# Fitting a minibinder to a ChsH2 OB-fold domain

A site that mixes oily side chains, exposed backbone and charged loops poses a chemical problem: a binder must cover the nonpolar surface while finding partners for the polar groups it strips of water. Here that site belonged to a ChsH2 C-terminal OB-fold domain-containing protein from an Actinomycetes bacterium. Every structure and binding change below was computed from predicted interfaces, not measured.

Target sequence: MNPKTGSDPWIVEQHWDLTYTHTADPVTATFLRTLRDEGRVLGIRCPVCERVLAPPRPICDRDFCETEGWVDLAMTGTLELFTIMYLAIDGLPDPPYVLAYVKPDGADTAIGGFLEGVDLSSTESALAQLEIGAPVTIELREERQGRITDLYFRLAS

Starting binder, 70 residues: GKMRIIIDDDFVTVVVGDVKVEYQRPKKNKNPTPEEQQQEIRRAVALAGLARYLKDGPEPGLKDPSFLLD

Folding the sequences together gives this model.
Amino acid sequence: MNPKTGSDPWIVEQHWDLTYTHTADPVTATFLRTLRDEGRVLGIRCPVCERVLAPPRPICDRDFCETEGWVDLAMTGTLELFTIMYLAIDGLPDPPYVLAYVKPDGADTAIGGFLEGVDLSSTESALAQLEIGAPVTIELREERQGRITDLYFRLAS
Amino acid sequence: GKMRIIIDDDFVTVVVGDVKVEYQRPKKNKNPTPEEQQQEIRRAVALAGLARYLKDGPEPGLKDPSFLLD
């Protein structure tokens, strides 16, 4: 079977359920409250696969079991995925800015957030600094409100 | 929610309601396997969902989309 040799744009329609029925689940609520009040970043363990899930969630996505066992995570991690945002979205910073998923040391999954401190004067400058696997620090806002934006990331050194 | 994902040679664009996210592809692959296509879709959804979650948080009942990367 011969693969296609060129590419046209893919247009894919998707339907994803990214909402809760009512309020945030108690596991997420505990995570955000602990982050706000104590400046601690928590993960939670799956009793079946033993992965430490960050951010914590009530059901393991791999084993479909209830999670249990809170784990304090390090304030360091590694860059797993990023993007440079170029379009203005009401309620988010003026572009450009960087979104990232960072795997905290001690966790087996990644937390998403803003990655600050990148030289964004050009796309080339930004991409020269951003490398998958790069060390990252997890930083805390001075004023915290119980939202995931209470934390953010910086490239280490 | 319903989203449209447009993947071309250089960029991925995700449209969800009035939110539009566009980012540069980390690796251009002209002949992706079905598995590679699904991974690219999951990344796109995770990044678009992250933008929305950073804006609106758990209010009004939004999920953190990081599970999509599992």
């Amino acid at each position: 079977m011969n693969p296609k040799t060129g590419s046209d744009p893919w247009i894919v329609e998707q339907h994803w359920d990214l909402t809760y029925t009512h309020t945030a689940d108690p596991v997420t609520a505990t995570f955000l409250r602990t982050l706000r009040d104590e400046g601690r970043v928590l993960g939670i363990r799956c009793p079946v696969c033993e992965r430490v899930l960050a951010p914590p969630r009530p059901i393991c996505d791999r084993d479909f079991c209830e999670t249990e066992g809170w784990v304090d995570l390090a304030m360091t991690g590694t860059l797993e995925l990023f993007t440079i945002m170029y379009l203005a979205i009401d309620g988010l910073p003026d572009p450009p800015y960087v979104l990232a998923y960072v795997k905290p040391d001690g966790a087996d999954t990644a937390i998403g957030g803003f990655l600050e401190g990148v030289d964004l004067s050009s796309t080339e400058s930004a991409l020269a600094q951003l490398e998958i696997g790069a060390p990252v620090t997890i930083e805390l806002r001075e004023e915290r409100q119980g939202r995931i934006t209470d934390l953010y990331f910086r490239l280490a050194s | 929610g319903k989203m449209r994902i447009i993947i071309d040679d250089d960029f991925v664009t995700v449209v969800v309601g009035d939110v539009k996210v566009e980012y540069q592809r980390p690796k251009k692959n002209k002949n992706p396997t079905p598995e590679e296509q699904q991974q690219e879709i999951r990344r796109a959804v995770a990044l678009a969902g992250l933008a929305r979650y950073l804006k609106d948080g758990p209010e009004p009942g939004l999920k953190d989309p990081s599970f999509l990367l599992d």

The binder's N-terminal segment paired with target W10 through W16, and its main helix crossed target L81, Y101 and F114. Its C-terminal tail reached target R51 and R57. Each trial edited the working design, the best binder so far.

## The chain ends and the main helix

Trial 1 combined G1F, Q24N, N31S and D64Q, after which the binder was predicted to hold the target far more loosely. Binder G1 had hydrogen-bonded to the backbone of target W16, and binder D64 had rested against target P55, while positions 24 and 31 were peripheral. No reliable complex emerged to show what had changed.

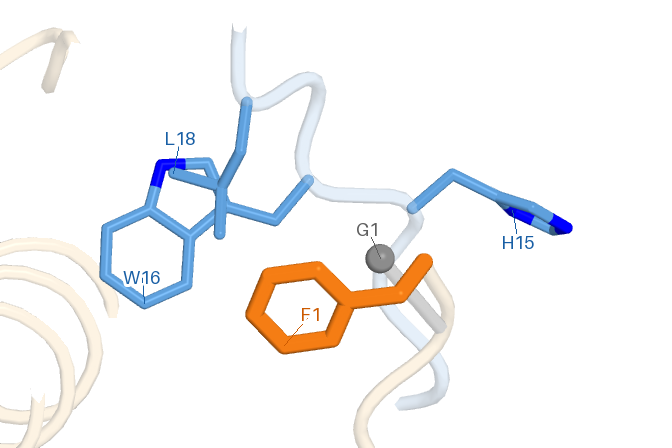
G1F near target H15, W16 and L18, with the old side chain gray, the new one orange and target residues blue. Here and below, any dashes link polar atoms that lie close in one sampled model; the text counts only contacts that most of the models share.

Trial 2 paired V45I with F67Y, and the predicted effect on binding was favorable. In the main helix, binder I45 kept valine's contact with target W16 and also reached L18, plausibly through its extra carbon. In the short final helix, binder Y67 gave up phenylalanine's contact with target L18 and only grazed D17, R57 and D61. Both edits entered the working design, their contributions unresolved.

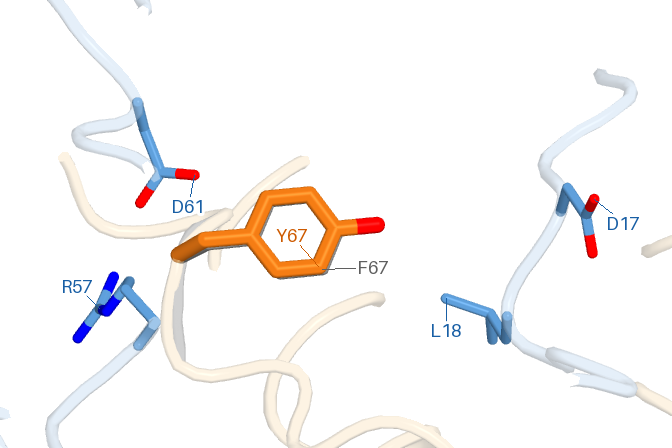
F67Y near target D17, L18, R57 and D61.

With I6M, D18E, K63R and D70S in trial 3, the modeled binder held the target less firmly. At the binder's tip, S70 traded salt bridges with target R51 and R57 for hydrogen bonds to R57 and D61. Losing the charge pairs may have outweighed relief from repulsion by target D61. Binder M6 still met target I11, binder E18 had no stable partner, and binder R63 added a backbone bond to target L18.

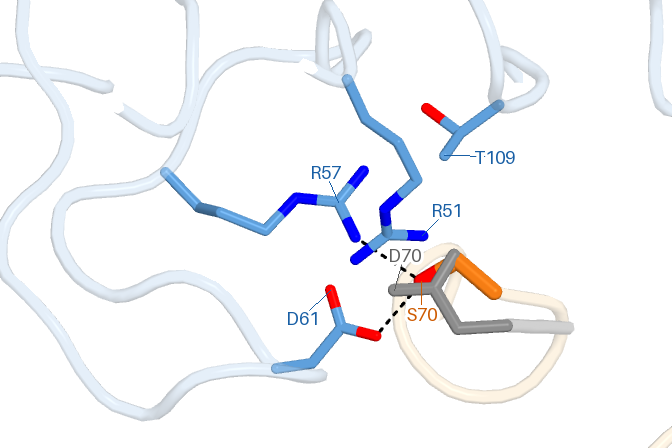
D70S near target R51, R57, D61 and T109.

When Q24N and A51E were applied in trial 4, predicted binding weakened sharply. In the binder's third strand, the shorter N24 lost glutamine's hydrogen bond to target T83. Binder E51 pushed from the main helix against target M85, I89 and L92, where alanine had hardly touched anything. These nonpolar neighbors probably offered a carboxylate little compensation for shedding water.

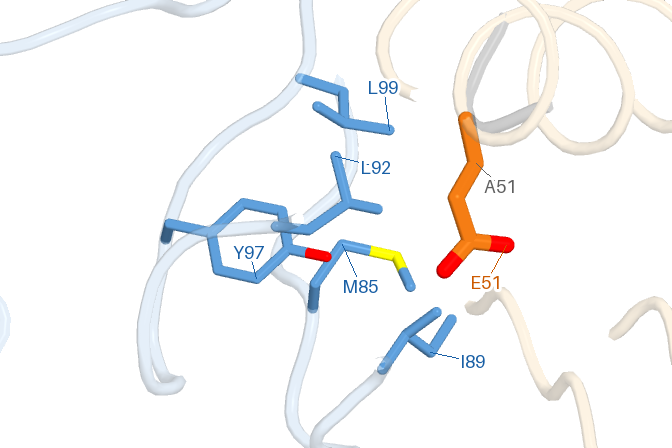
A51E near target M85, I89, L92 and L99.

## The loop and tail after the main helix

According to the structural model, trial 5's I41G and G61E greatly decreased binding. Binder G61 had shared a backbone hydrogen bond with target Y20, which glutamate lost, perhaps because this loop needed glycine's flexibility. Binder I41 had only skimmed target Q14, but a glycine there could have loosened the main helix.

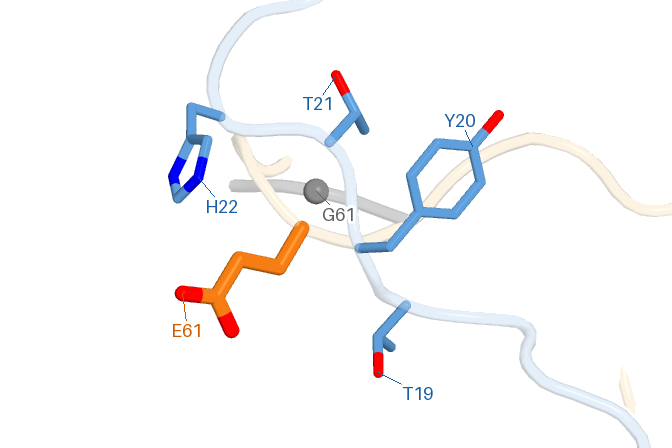
G61E near target T19, Y20, T21 and H22.

When L50A and D70N were modeled in trial 6, the complex was severely destabilized. Binder L50 had covered target Y101 and G112, and binder D70 had paired with target R51 and R57. No dependable arrangement was found, but the edits removed both nonpolar bulk and a complementary charge, and either could have mattered.

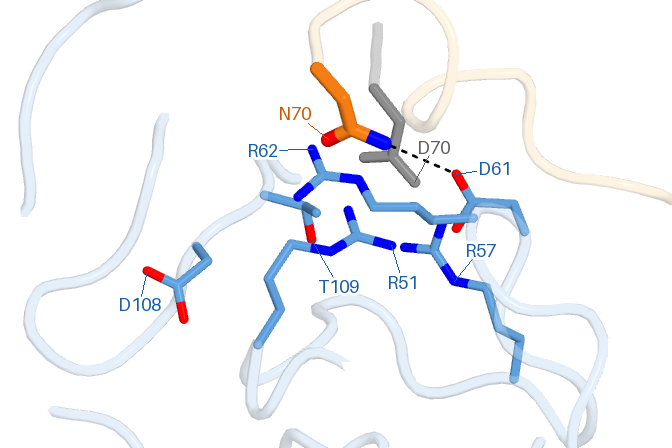
D70N near target R51, R57, D61 and R62.

## The central sheet and its neighbors

After Q24F and R42M in trial 7, the binder was predicted to grip more loosely. Binder F24 exchanged the hydrogen bond to target T83 for contact with L127, and binder M42 reached target W16, which arginine had not. Binder E22 also lost its backbone bond to target T83. The new nonpolar contacts apparently did not repay the losses.

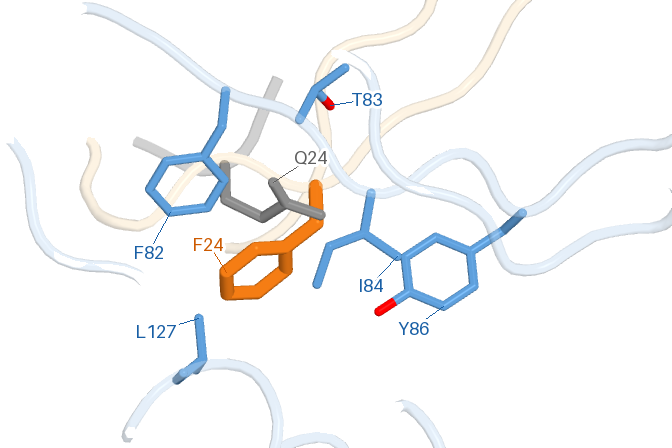
Q24F near target F82, T83 and L127.

Trial 8 brought A46W and L47E, with a strongly unfavorable predicted effect. Binder A46 had nestled against target Y101 and hydrogen-bonded to it through its backbone, while binder L47 had spanned target L81, F82, T83 and Y101. The model could not place the variant convincingly. A bulky ring in a tight space and a charge on an oily surface were both plausible causes.

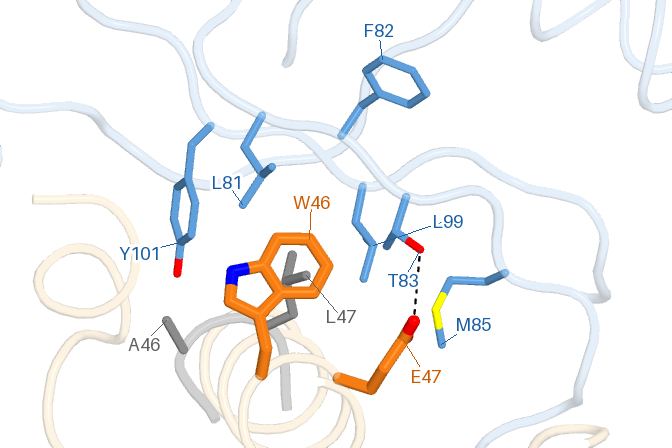
L47E and A46W near target L81, F82, T83 and Y101.

With A46V and D64E in trial 9, the modeled binder held the target far less firmly. Again no trustworthy complex formed. Even valine may have been too large beside target Y101, although lengthening binder D64, beside target P55, could equally have been responsible.

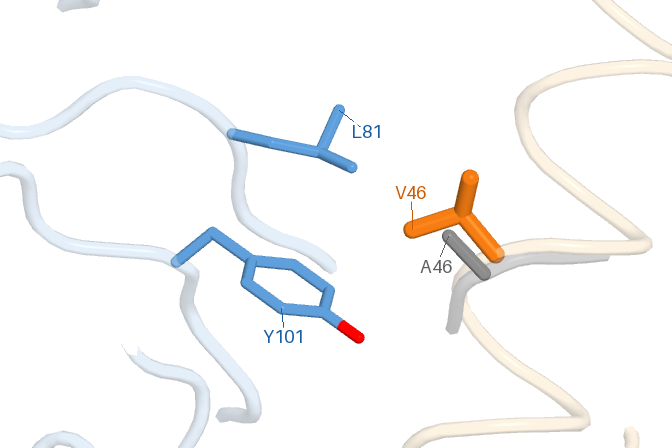
A46V near target L81 and Y101.

When trial 10 applied D8L and V21T, predicted binding weakened. Binder L8, in a loop, still touched target P9, and binder T21, in the third strand, still touched target M85. These contacts explained little, though threonine's hydroxyl may have suited methionine less well than valine's methyl group did.

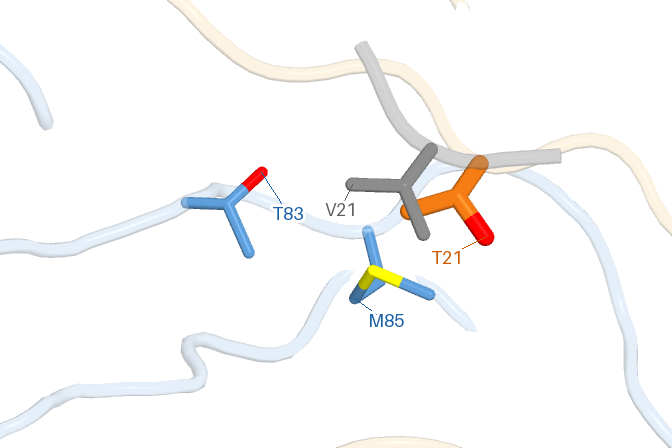
V21T near target T83 and M85.

## The binder's strands and the target's N-terminal stretch

According to the model, K2T and I45A in trial 11 decreased binding. Binder T2 lost lysine's contact with target H15, and binder A45 reached neither target W16 nor L18. Both shorter side chains thus left target surface uncovered, a likely cost.

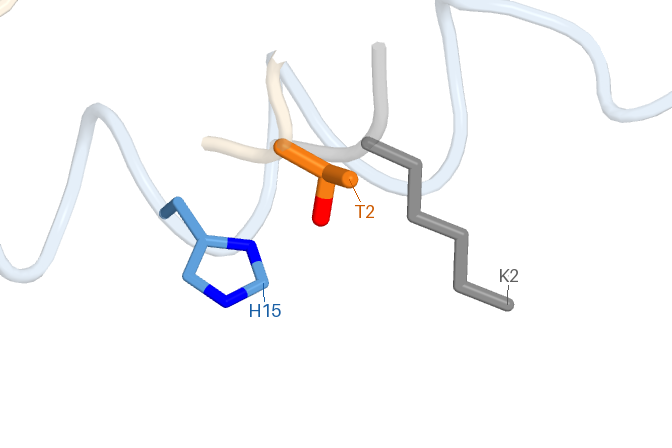
K2T near target H15.

When I7V and V19I were modeled in trial 12, the complex was stabilized. Binder V7 preserved the first strand's backbone bond and side-chain contact with target W10, and binder I19 stayed against target I89. Both kept the branched shape that suits strands. Elsewhere, contacts came and went around target W16 and L18, offering no clear explanation. The working design took on both edits.

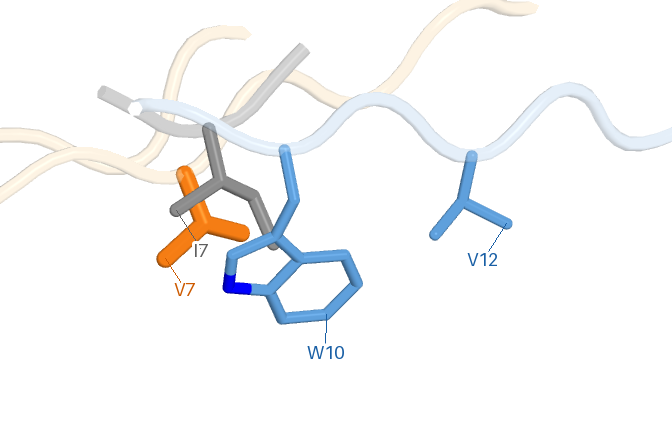
I7V near target W10 and V12.

After Q37E and I41V in trial 13, the binder was predicted to hold about as tightly as the working design. Binder E37 kept glutamine's contact with target W10, and binder V41 gave up only a glancing touch there. This part of the main helix seemed tolerant of modest changes, but the edits were not kept.

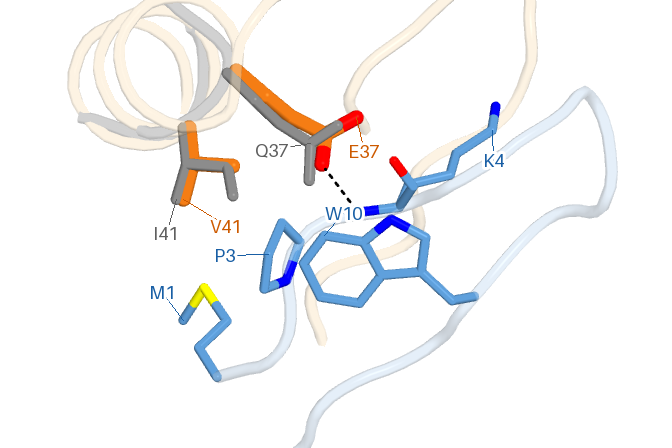
Q37E and I41V near target P3, K4 and W10.

## The main helix and its flanks

Trial 14 combined R4K, D18S, A51Y and L54F, and the predicted effect was highly unfavorable. Binder L54 had fitted against target L99, G113 and F114, with binder A51 close by. Two aromatic rings may have overcrowded that face, though no credible complex was available to check. Binder R4's contact with target I11 and binder D18's faint one with target I89 could also have suffered.

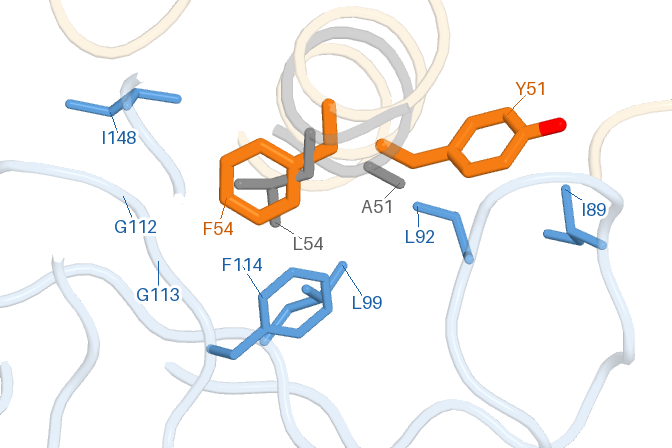
L54F and A51Y near target L92, L99, G113 and F114.

With E22Q and L47V in trial 15, the modeled binder held on much less firmly. Binder V47 touched target T83 and M85 but lost leucine's contacts with L81, F82 and Y101. Binder Q22 moved its backbone bond from target T83 to Y86. This suggested that the binder had slipped along the target, perhaps for want of leucine's reach.

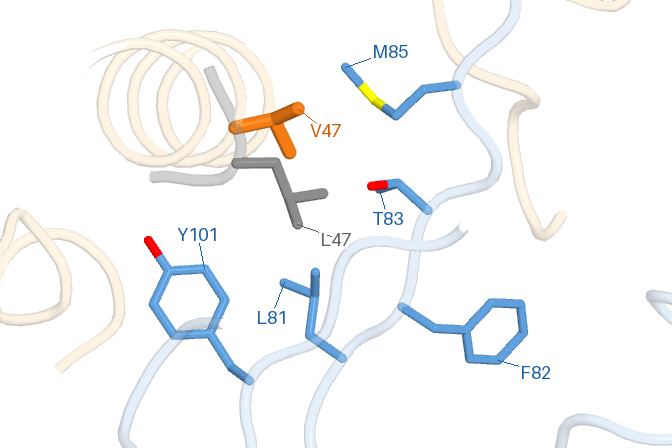
L47V near target L81, F82, T83, M85 and Y101.

When M3K and V7I were applied in trial 16, predicted binding weakened. Binder K3 kept methionine's contact with target W16 but lost both side-chain and backbone contact with Q14. Binder I7, the original residue, retained only its backbone bond to target W10. With binder G1 also losing its bond to target W16, the paired segment appeared to fray.

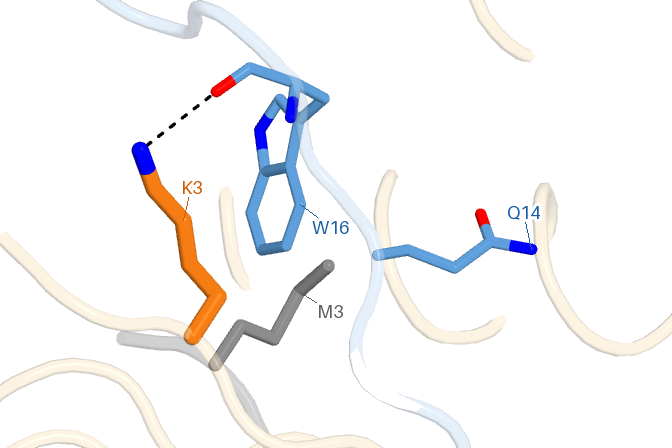
M3K near target Q14 and W16.

According to the model, trial 17's R4H, D9N, A51Y and K55V greatly decreased binding. Binder H4 and N9 lost their predecessors' contacts with target I11 and S7, and the N-terminal backbone pairing with target V12, Q14 and W16 came undone, a likely contributor. Binder Y51 now pressed on target I89 and L92, while binder V55 preserved lysine's contacts with target L92 and R147.

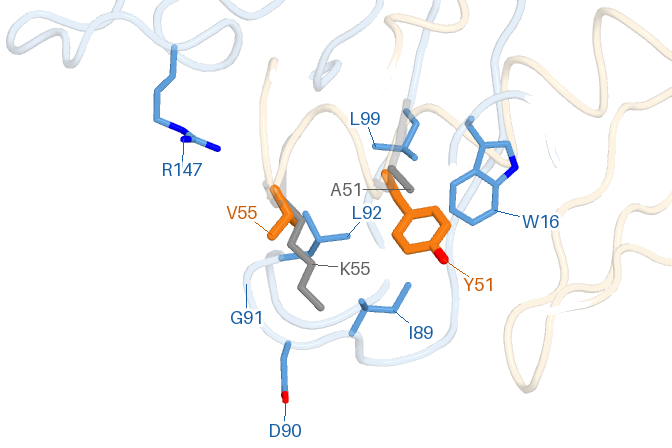
K55V and A51Y near target I89, L92 and R147.

When K2N, R43I, G49F and K63R were modeled in trial 18, the complex was stabilized. Binder R63 exchanged contact with target T19 for a salt bridge with D61, and binder I43 met target L81, as arginine had, with a wholly nonpolar side chain. Binder N2 and F49 had no lasting target partners. K63R had also appeared in trial 3, without that salt bridge, so its value may have depended on context. All four edits were kept.

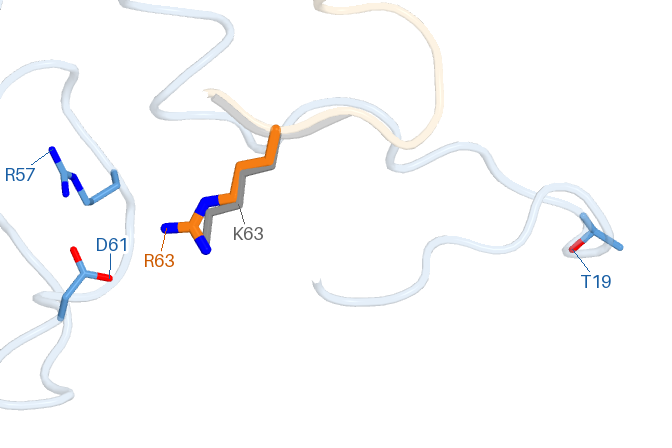
K63R near target T19, R57 and D61.

## The whole interface

The last working design was the best overall, carrying K2N, I7V, V19I, R43I, V45I, G49F, K63R and F67Y. It was predicted to bind far better than the start, with a confidently modeled interface.

Final binder: GNMRIIVDDDFVTVVVGDIKVEYQRPKKNKNPTPEEQQQEIRIAIALAFLARYLKDGPEPGLRDPSYLLD

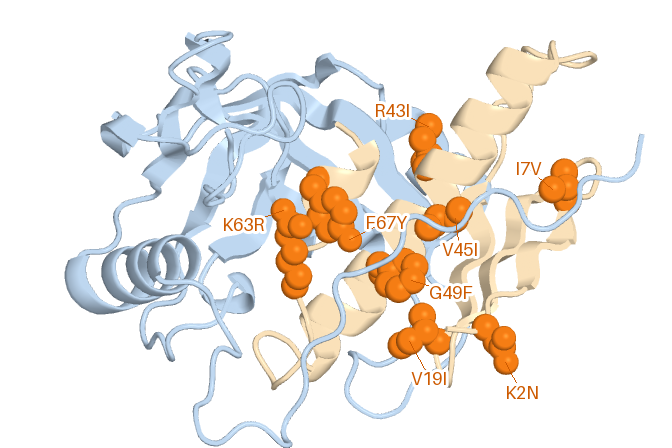
The final complex, with the target pale blue, the binder pale orange and side chains that differ from the start as orange spheres.

The predictions favored a nonpolar helix face, with binder leucines 47, 50 and 54 covering target L81, Y101, G112 and F114, and small alanines at binder 46 and 51. Alongside it, they favored branched nonpolar residues at binder 19, 21 and 43, against target I89, M85 and L81. At the rim, they favored complementary charges: binder E59, R63 and D70 facing target R147, D61 and R51, respectively.

Because edits came in groups, these preferences remained inferences. The predictions argued against bulk or charge in the helix face, shortening its leucines, neutralizing binder D70, and disturbing the backbone bonds to the target's N-terminal stretch and T83.